# Fitting a minibinder to a DUF4351 domain

A lone tryptophan sits on the first helix of the target, a DUF4351 domain-containing protein from Nostocales. The site runs from this aromatic patch across a largely nonpolar surface on the neighbouring helices. All structures and binding effects described here come from computation, and none has been measured.

Target sequence: MNLSQAYLEWEQQTELRGVERGKEQERREIVENLLLARFGVLDSQLAAIVQPILNLPATEYAALLLQFSSLSREDLLARFG

Starting minibinder, 84 residues: SMLRREIRRAREAQEKARRALEESRERLGDEEDYRQLEGVLKAKERMLEEALRRAPILPSAEAVALIAQVARLFRYLPEFIQML

In silico complex, binder last:
């Protein structure tokens, strides 16, 4: 296992521990509000993808946010639903 | 102003991460290890530059969330280096 791979695994675990310890509600509200603002509703299908999005590794969550404005509802449901 | 504050914090985190990497060069006994961590840092820097290009055209809350998350990515690297 190389050092960059060890770093990325450590980063993922560290982010998950941070979420578990107390930032979960704030981050959940951010994701819910982004979905609601973008699609006008937070129906049962979109609500179901909130937790999978919160479970993303930190780098993957940043990548999702970079592309969020270009992703359709169908794209998000296919990826996380 | 909130977006400007988050951009400033992200740039500060980037600078600290780059400095931590550069200062670790002699302690990392293997040049390949240094190059691998530098690759990680460069990938995060590319994310920040893309985020900065997008931020002006995003809704304010989305831009702030994006910049804050990228800033968090930079803060992890010095912590990891400190453990080595």
């Amino acid at each position: 296992m190389n050092l960059s791979q060890a770093y990325l695994e450590w980063e993922q675990q560290t982010e998950l521990r941070g979420v578990e310890r107390g930032k979960e509600q704030e981050r959940r509200e951010i994701v819910e509000n982004l979905l609601l603002a973008r699609f006008g509703v937070l129906d049962s299908q979109l609500a179901a993808i909130v937790q999978p999005i919160l479970n993303l590794p930190a780098t993957e969550y940043a990548a999702l946010l970079l592309q969020f404005s270009s992703l359709s509802r169908e794209d998000l449901l296919a990826r996380f639903g | 102003s909130m977006l400007r504050r988050e951009i400033r914090r992200a740039r500060e985190a980037q600078e600290k991460a780059r400095r931590a990497l550069e200062e670790s060069r002699e302690r990392l006994g293997d040049e390949e290890d240094y190059r691998q961590l530098e690759g990680v840092l460069k990938a995060k820097e590319r994310m920040l530059e893309e985020a900065l290009r997008r931020a002006p055209i995003l809704p304010s809350a989305e831009a702030v969330a994006l910049i804050a998350q990228v800033a968090r990515l930079f803060r992890y690297l010095p912590e990891f280096i400190q453990m080595l």

The binder meets the target with helices 2 and 3. Every edit is to the binder, and each round is compared with the current lead, initially the starting design.

## The two contact helices

Round 1. What happens with D33H in helix 2 and Q69R in helix 3?

Result: The pair is predicted to weaken binding, and the lead stands. Binder D33 lies against target L3, while binder Q69 hydrogen-bonds to the backbone of target A58 and rests on target Y61, A62 and L65. Arginine may be too long for that niche, but the variant has no reliable pose, and either edit could be responsible.

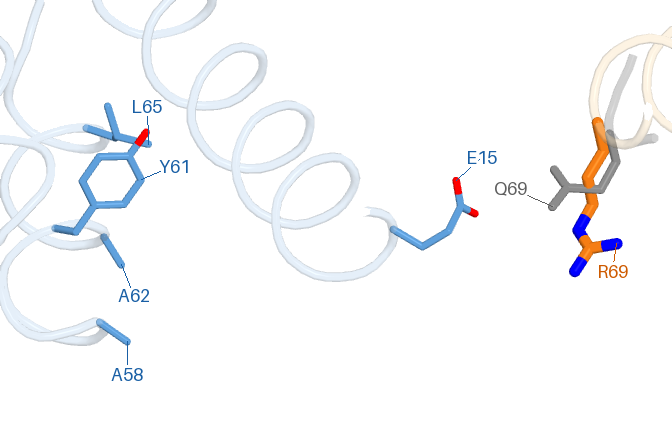
Q69R near target E15, A58, Y61, A62 and L65, with the old side chain gray, the new one orange and target residues blue. The close-ups each come from a single predicted structure, whose polar contacts are dashed; the discussion ignores those that don't recur across predictions.

Round 2. How do Q36E, M47E and L66S fare together?

Result: This variant ranks worse and is dropped. In the lead, Q36 hydrogen-bonds to the backbone of target L3 and S4, M47 covers target A62, A63 and L66, and binder L66 meets target L65 and L66. The new arrangement is uncertain, but the edits remove an amide hydrogen-bond donor and put polar groups on a greasy patch, both plausible costs.

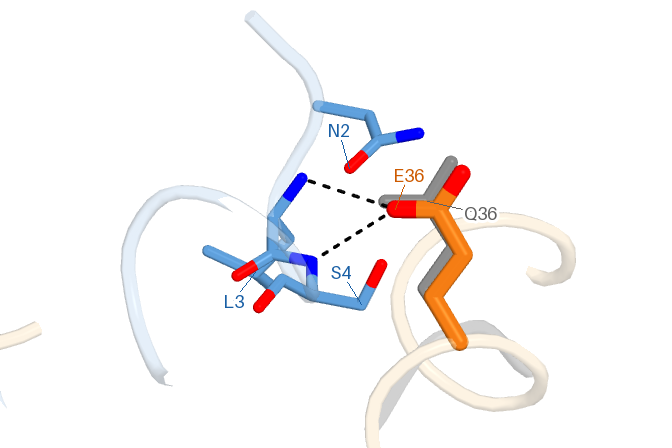
Q36E beside target N2, L3 and S4.

Round 3. What follows from L37A, E50D and V70E?

Result: Affinity is expected to fall sharply, so the lead is unchanged. The first two edits shorten side chains that reach target L3 and L66, respectively. The third puts a charge where valine only grazes target A62. Lost packing or a buried charge could explain the drop, though the variant cannot be placed with confidence.

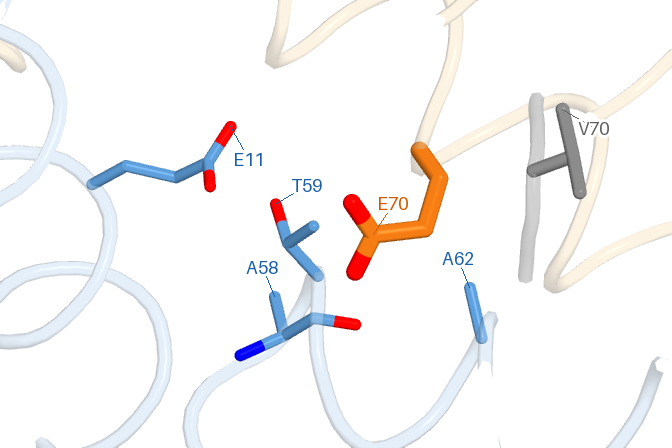
V70E laid onto the earlier design's pose, with target E11, A58, T59 and A62.

Round 4. What does L37E do alone?

Result: It is predicted to destabilize the complex severely and is discarded. Binder L37, in helix 2, nestles against target L3. No dependable model of the variant emerges, but glutamate would probably give up water there without gaining a charged partner.

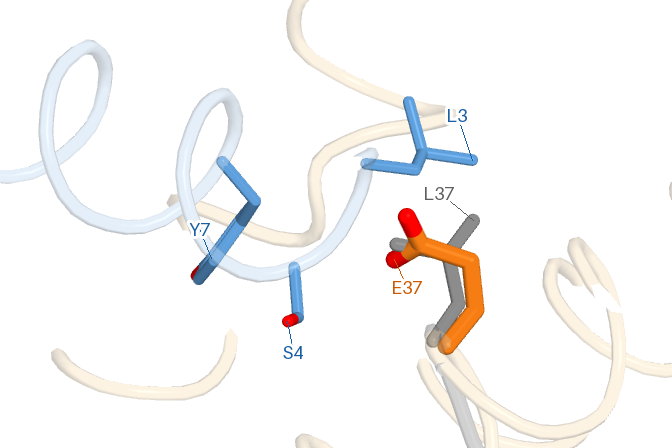
L37E laid onto the earlier design's pose, near target L3, S4 and Y7.

Round 5. How does helix 3 respond to E62V and L66F?

Result: The pair ranks far worse, leaving the lead in place. Binder E62 lies along target L34 and F68, and binder L66 sits on target L65 and L66. Valine may fall short of its partners, or phenylalanine may crowd the leucines. The pose is too uncertain to tell.

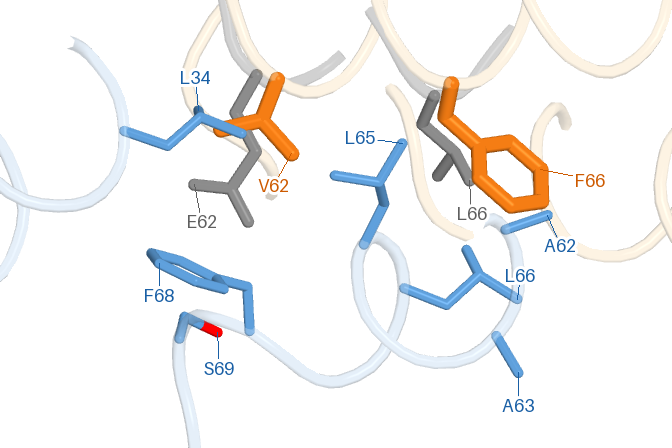
E62V and L66F among target L34, L65, L66, F68 and S69.

## Around target L3 and Y7

Round 6. What is the effect of D33I with L77V?

Result: Together they are expected to enhance affinity, and both enter the lead. Binder I33 touches target L3 as the aspartate did, and V77 keeps the leucine's contact with target Y7, although binder Y76 loses its own contact with that ring. Replacing a charge with a hydrocarbon beside target L3 is chemically reasonable, but neither edit is tested alone.

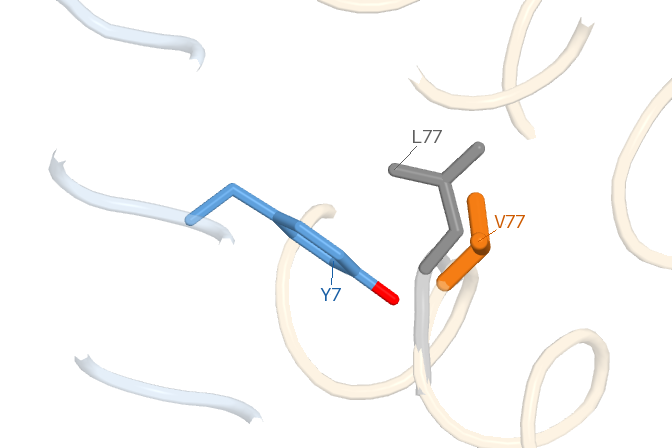
L77V next to target Y7.

Round 7. What comes of I33L, Q36E and F80N?

Result: Predicted binding weakens greatly, and none is kept. In the lead, I33 touches target L3, Q36 hydrogen-bonds to the backbone of target L3 and S4, and F80 lies against target L3, Y7 and W10. The variant's placement is unresolved. Losing the amide or the aromatic ring seems a likelier cause than exchanging similar hydrocarbons.

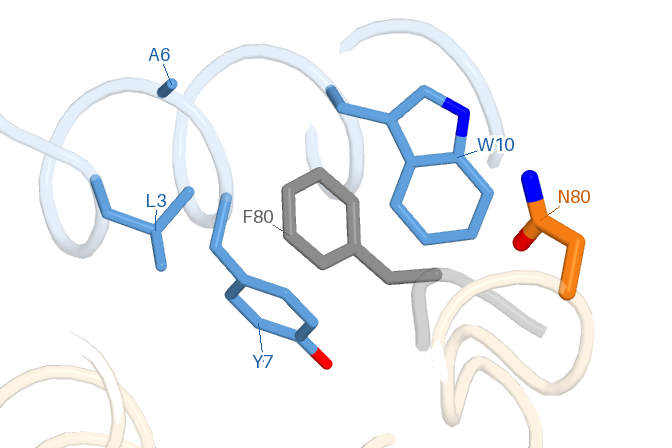
F80N laid onto the earlier design's pose, with target L3, A6, Y7 and W10.

Round 8. How do L37M and A51V, both in helix 2, compare with the lead?

Result: They rank much worse and are set aside. Binder L37 rests on target L3, while A51 merely brushes target L66. Both replacements are nonpolar, so shape may be the issue: methionine is more flexible, and valine is bulkier and less suited to helices. No trustworthy pose is available to separate these ideas.

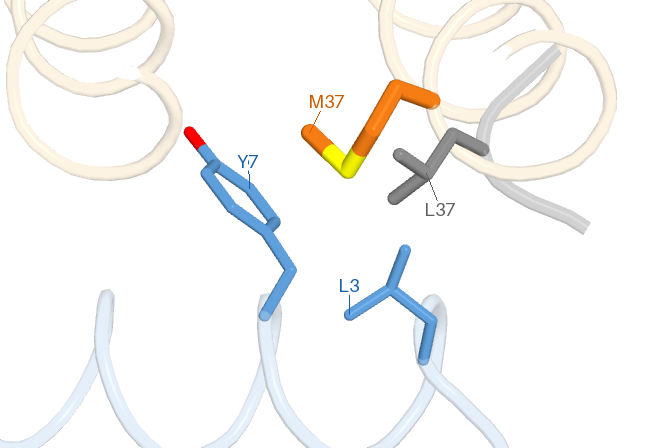
L37M near target L3 and Y7.

Round 9. What does P78A in helix 3 change?

Result: The edit is predicted to stabilize the complex and joins the lead. Neither residue touches the target consistently. Nearby, binder Y76 regains target Y7 and picks up target A58. Meanwhile binder Q36 loses its hydrogen bond to the target S4 backbone, K44 its salt bridge to target E11, and F80 its contact with target L3.

These mixed shifts do not explain the gain. Proline cannot donate a backbone hydrogen bond, so alanine may help by steadying the helix that carries Y76 and F80.

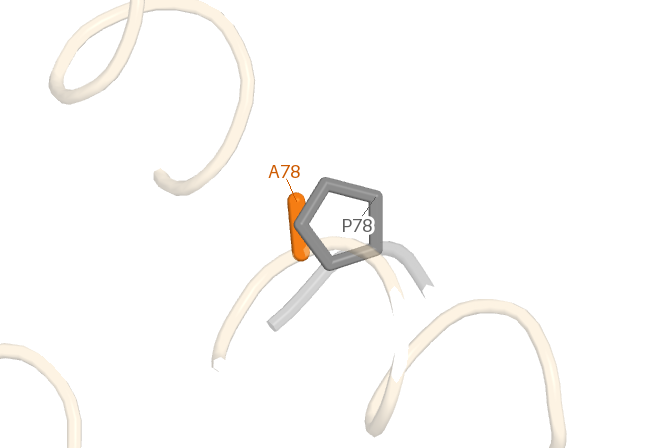
P78A, with no target residue close enough to be drawn.

## The aromatic patches at target F68 and W10

Round 10. What happens when K44H, E62A and V77F are combined?

Result: A large loss of affinity is expected, and the lead holds. Binder K44 now lies on target Y7 and T59, hydrogen-bonding to the latter. Binder E62 contacts target L34 and F68 and bonds to the target S69 backbone, while V77 meets target Y7. The variant lacks a credible pose; shorter side chains may lose these bonds, and phenylalanine may crowd the tyrosine.

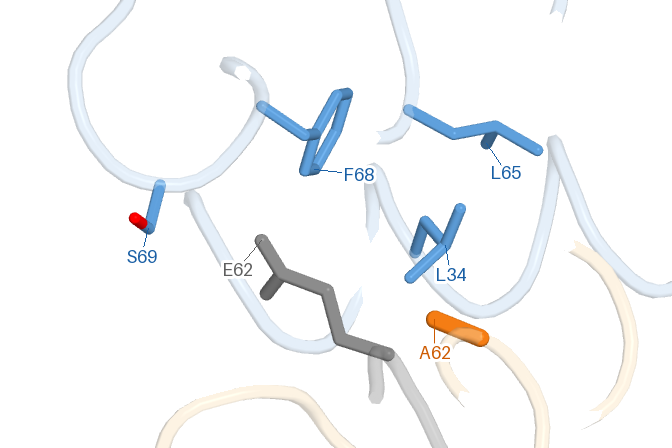
E62A near target L34, L65, F68 and S69.

Round 11. How does E62Q fare by itself?

Result: It ranks worse and is not adopted. Glutamine keeps the contact with target F68 but loses target L34, and its backbone partner switches from target S69 to L65. The two side chains are nearly the same size, which suggests that the carboxylate helps set the position.

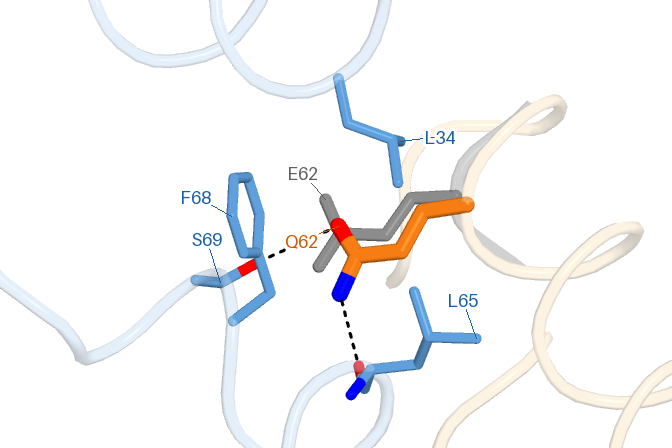
E62Q with target L34, L65, F68 and S69.

Round 12. What do K44G, E79Y and F80L do?

Result: They are predicted to weaken binding markedly, so the lead stays. Glycine removes the side chain spanning target Y7 and T59 and may loosen helix 2. Binder E79 leans on target W10, and F80 fits against target A6, Y7 and W10. Leucine may fill that space poorly, but the pose is uncertain and no edit is isolated.

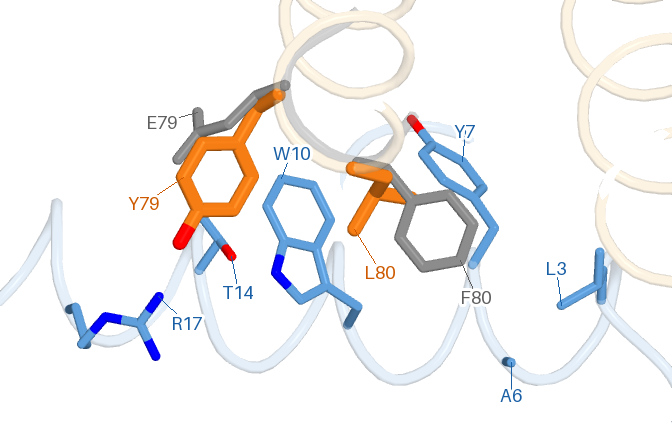
F80L and E79Y laid onto the earlier design's pose, near target A6, Y7 and W10.

Round 13. What is the outcome of L73F, Y76L and E79K in helix 3?

Result: The modelled complex is strongly destabilized, and the edits are dropped. Binder L73 sits on target A58 and T59, and E79 on target W10. Binder Y76 contacts target Y7, W10, E11, T14 and A58 and hydrogen-bonds to target E15. Leucine has neither its ring nor its hydroxyl, a plausible cause, though no reliable pose confirms it.

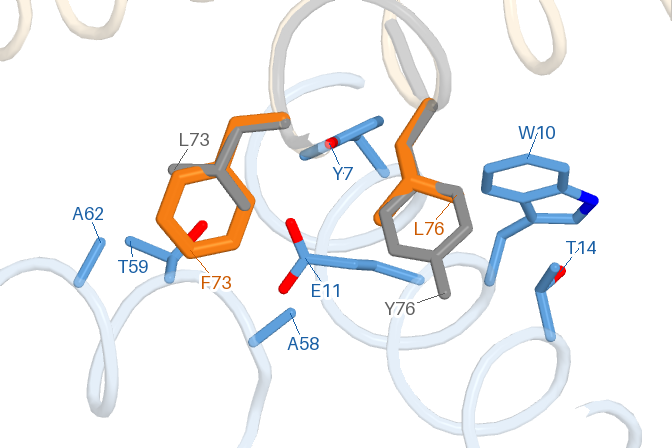
Y76L and L73F laid onto the earlier design's pose, with target Y7, W10, E11, T14, A58 and T59.

## The edges of the interface

Round 14. What does I33L do alone?

Result: Predicted affinity is essentially unchanged, and isoleucine stays. Leucine touches target L3 just as isoleucine does. Binder R54 gains a hydrogen bond to target S69 and F80 regains target L3, without a net benefit. Either hydrocarbon appears to fit, which points to the other two edits in round 7.

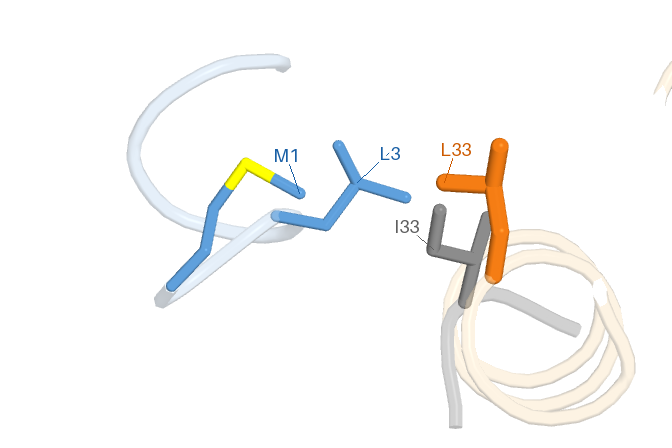
I33L beside target M1 and L3.

Round 15. What is the effect of E62D?

Result: The edit is expected to reduce affinity and is left out. Aspartate only skims target L34, F68 and S69, giving up glutamate's packing and backbone hydrogen bond. Binder M47 also loses target L66. Together with E62Q, this suggests that both length and charge matter here.

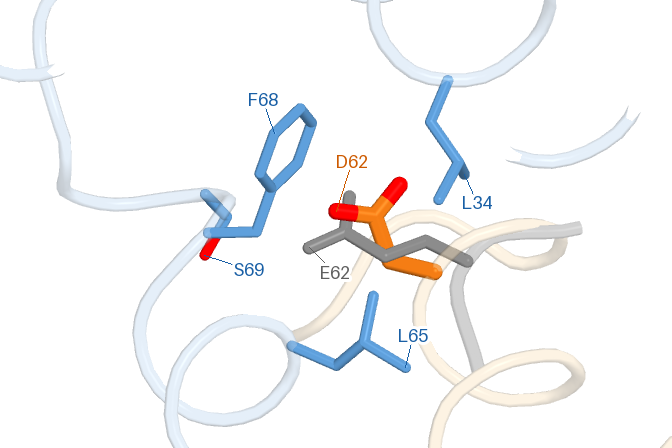
E62D near target L34, L65, F68 and S69.

Round 16. How do E50Q, I57E and A61L perform together?

Result: The trio is predicted to strengthen binding and becomes the current lead. Binder L61 settles against target N33 and L34, where alanine scarcely reached the latter. Q50 keeps the contact with target L66, and binder position 57 has no steady target contact before or after. Binder E62 loses its bond to the target S69 backbone, so that bond appears dispensable. The larger nonpolar contact is a plausible source of the gain, but it is not tested separately.

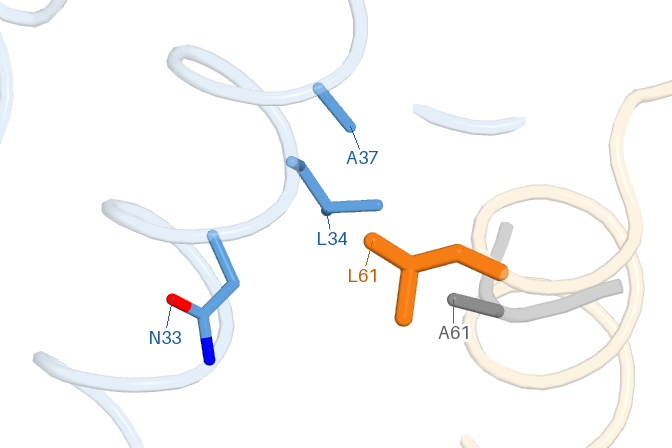
A61L with target N33, L34 and A37.

Round 17. What follows from L58P and F80L?

Result: This pair ranks far worse and is not carried forward. Binder L58, in a loop, only brushes target S69, while F80 lies against target A6, Y7 and W10. The variant has no convincing pose. Proline could distort the loop, and leucine would cover less of the aromatic patch. F80L also appears in round 12, but never alone.

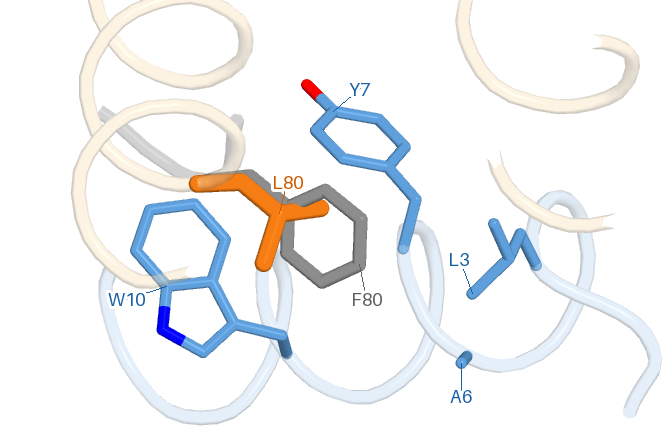
F80L laid onto the earlier design's pose, near target L3, A6, Y7 and W10.

## The whole interface

The best design is the lead from round 16, carrying D33I, E50Q, I57E, A61L, L77V and P78A. It ranks far better than the start, and its interface is predicted with confidence.

Final sequence: SMLRREIRRAREAQEKARRALEESRERLGDEEIYRQLEGVLKAKERMLEQALRRAPELPSLEAVALIAQVARLFRYVAEFIQML

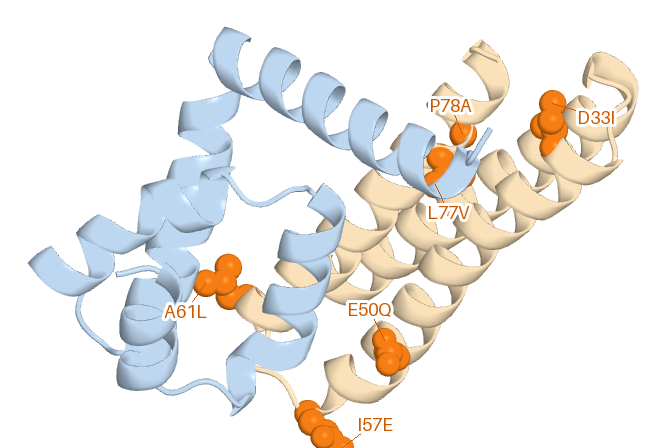
The final complex, with the target pale blue, the binder pale orange and side chains that differ from the start as orange spheres.

The predictions favor nonpolar cover for target L3, with leucine at binder position 37 and isoleucine or leucine at 33. Binder Q36 adds hydrogen bonds to the nearby target backbone. Around target Y7 and W10, the best designs keep aromatic Y76 and F80, and Y76 also bonds to target E15. Evidence for these rings and for Q36 comes only from combined edits.

In the middle, binder M47, L66 and L73 cover the target helix from A58 to L66, while K44 and Q69 supply hydrogen bonds. Near target L34 and F68, the predictions favor glutamate at binder position 62 and, less certainly, leucine at 61. They disfavor glutamate at binder position 37, shortening or neutralizing E62, and proline at position 78 within helix 3.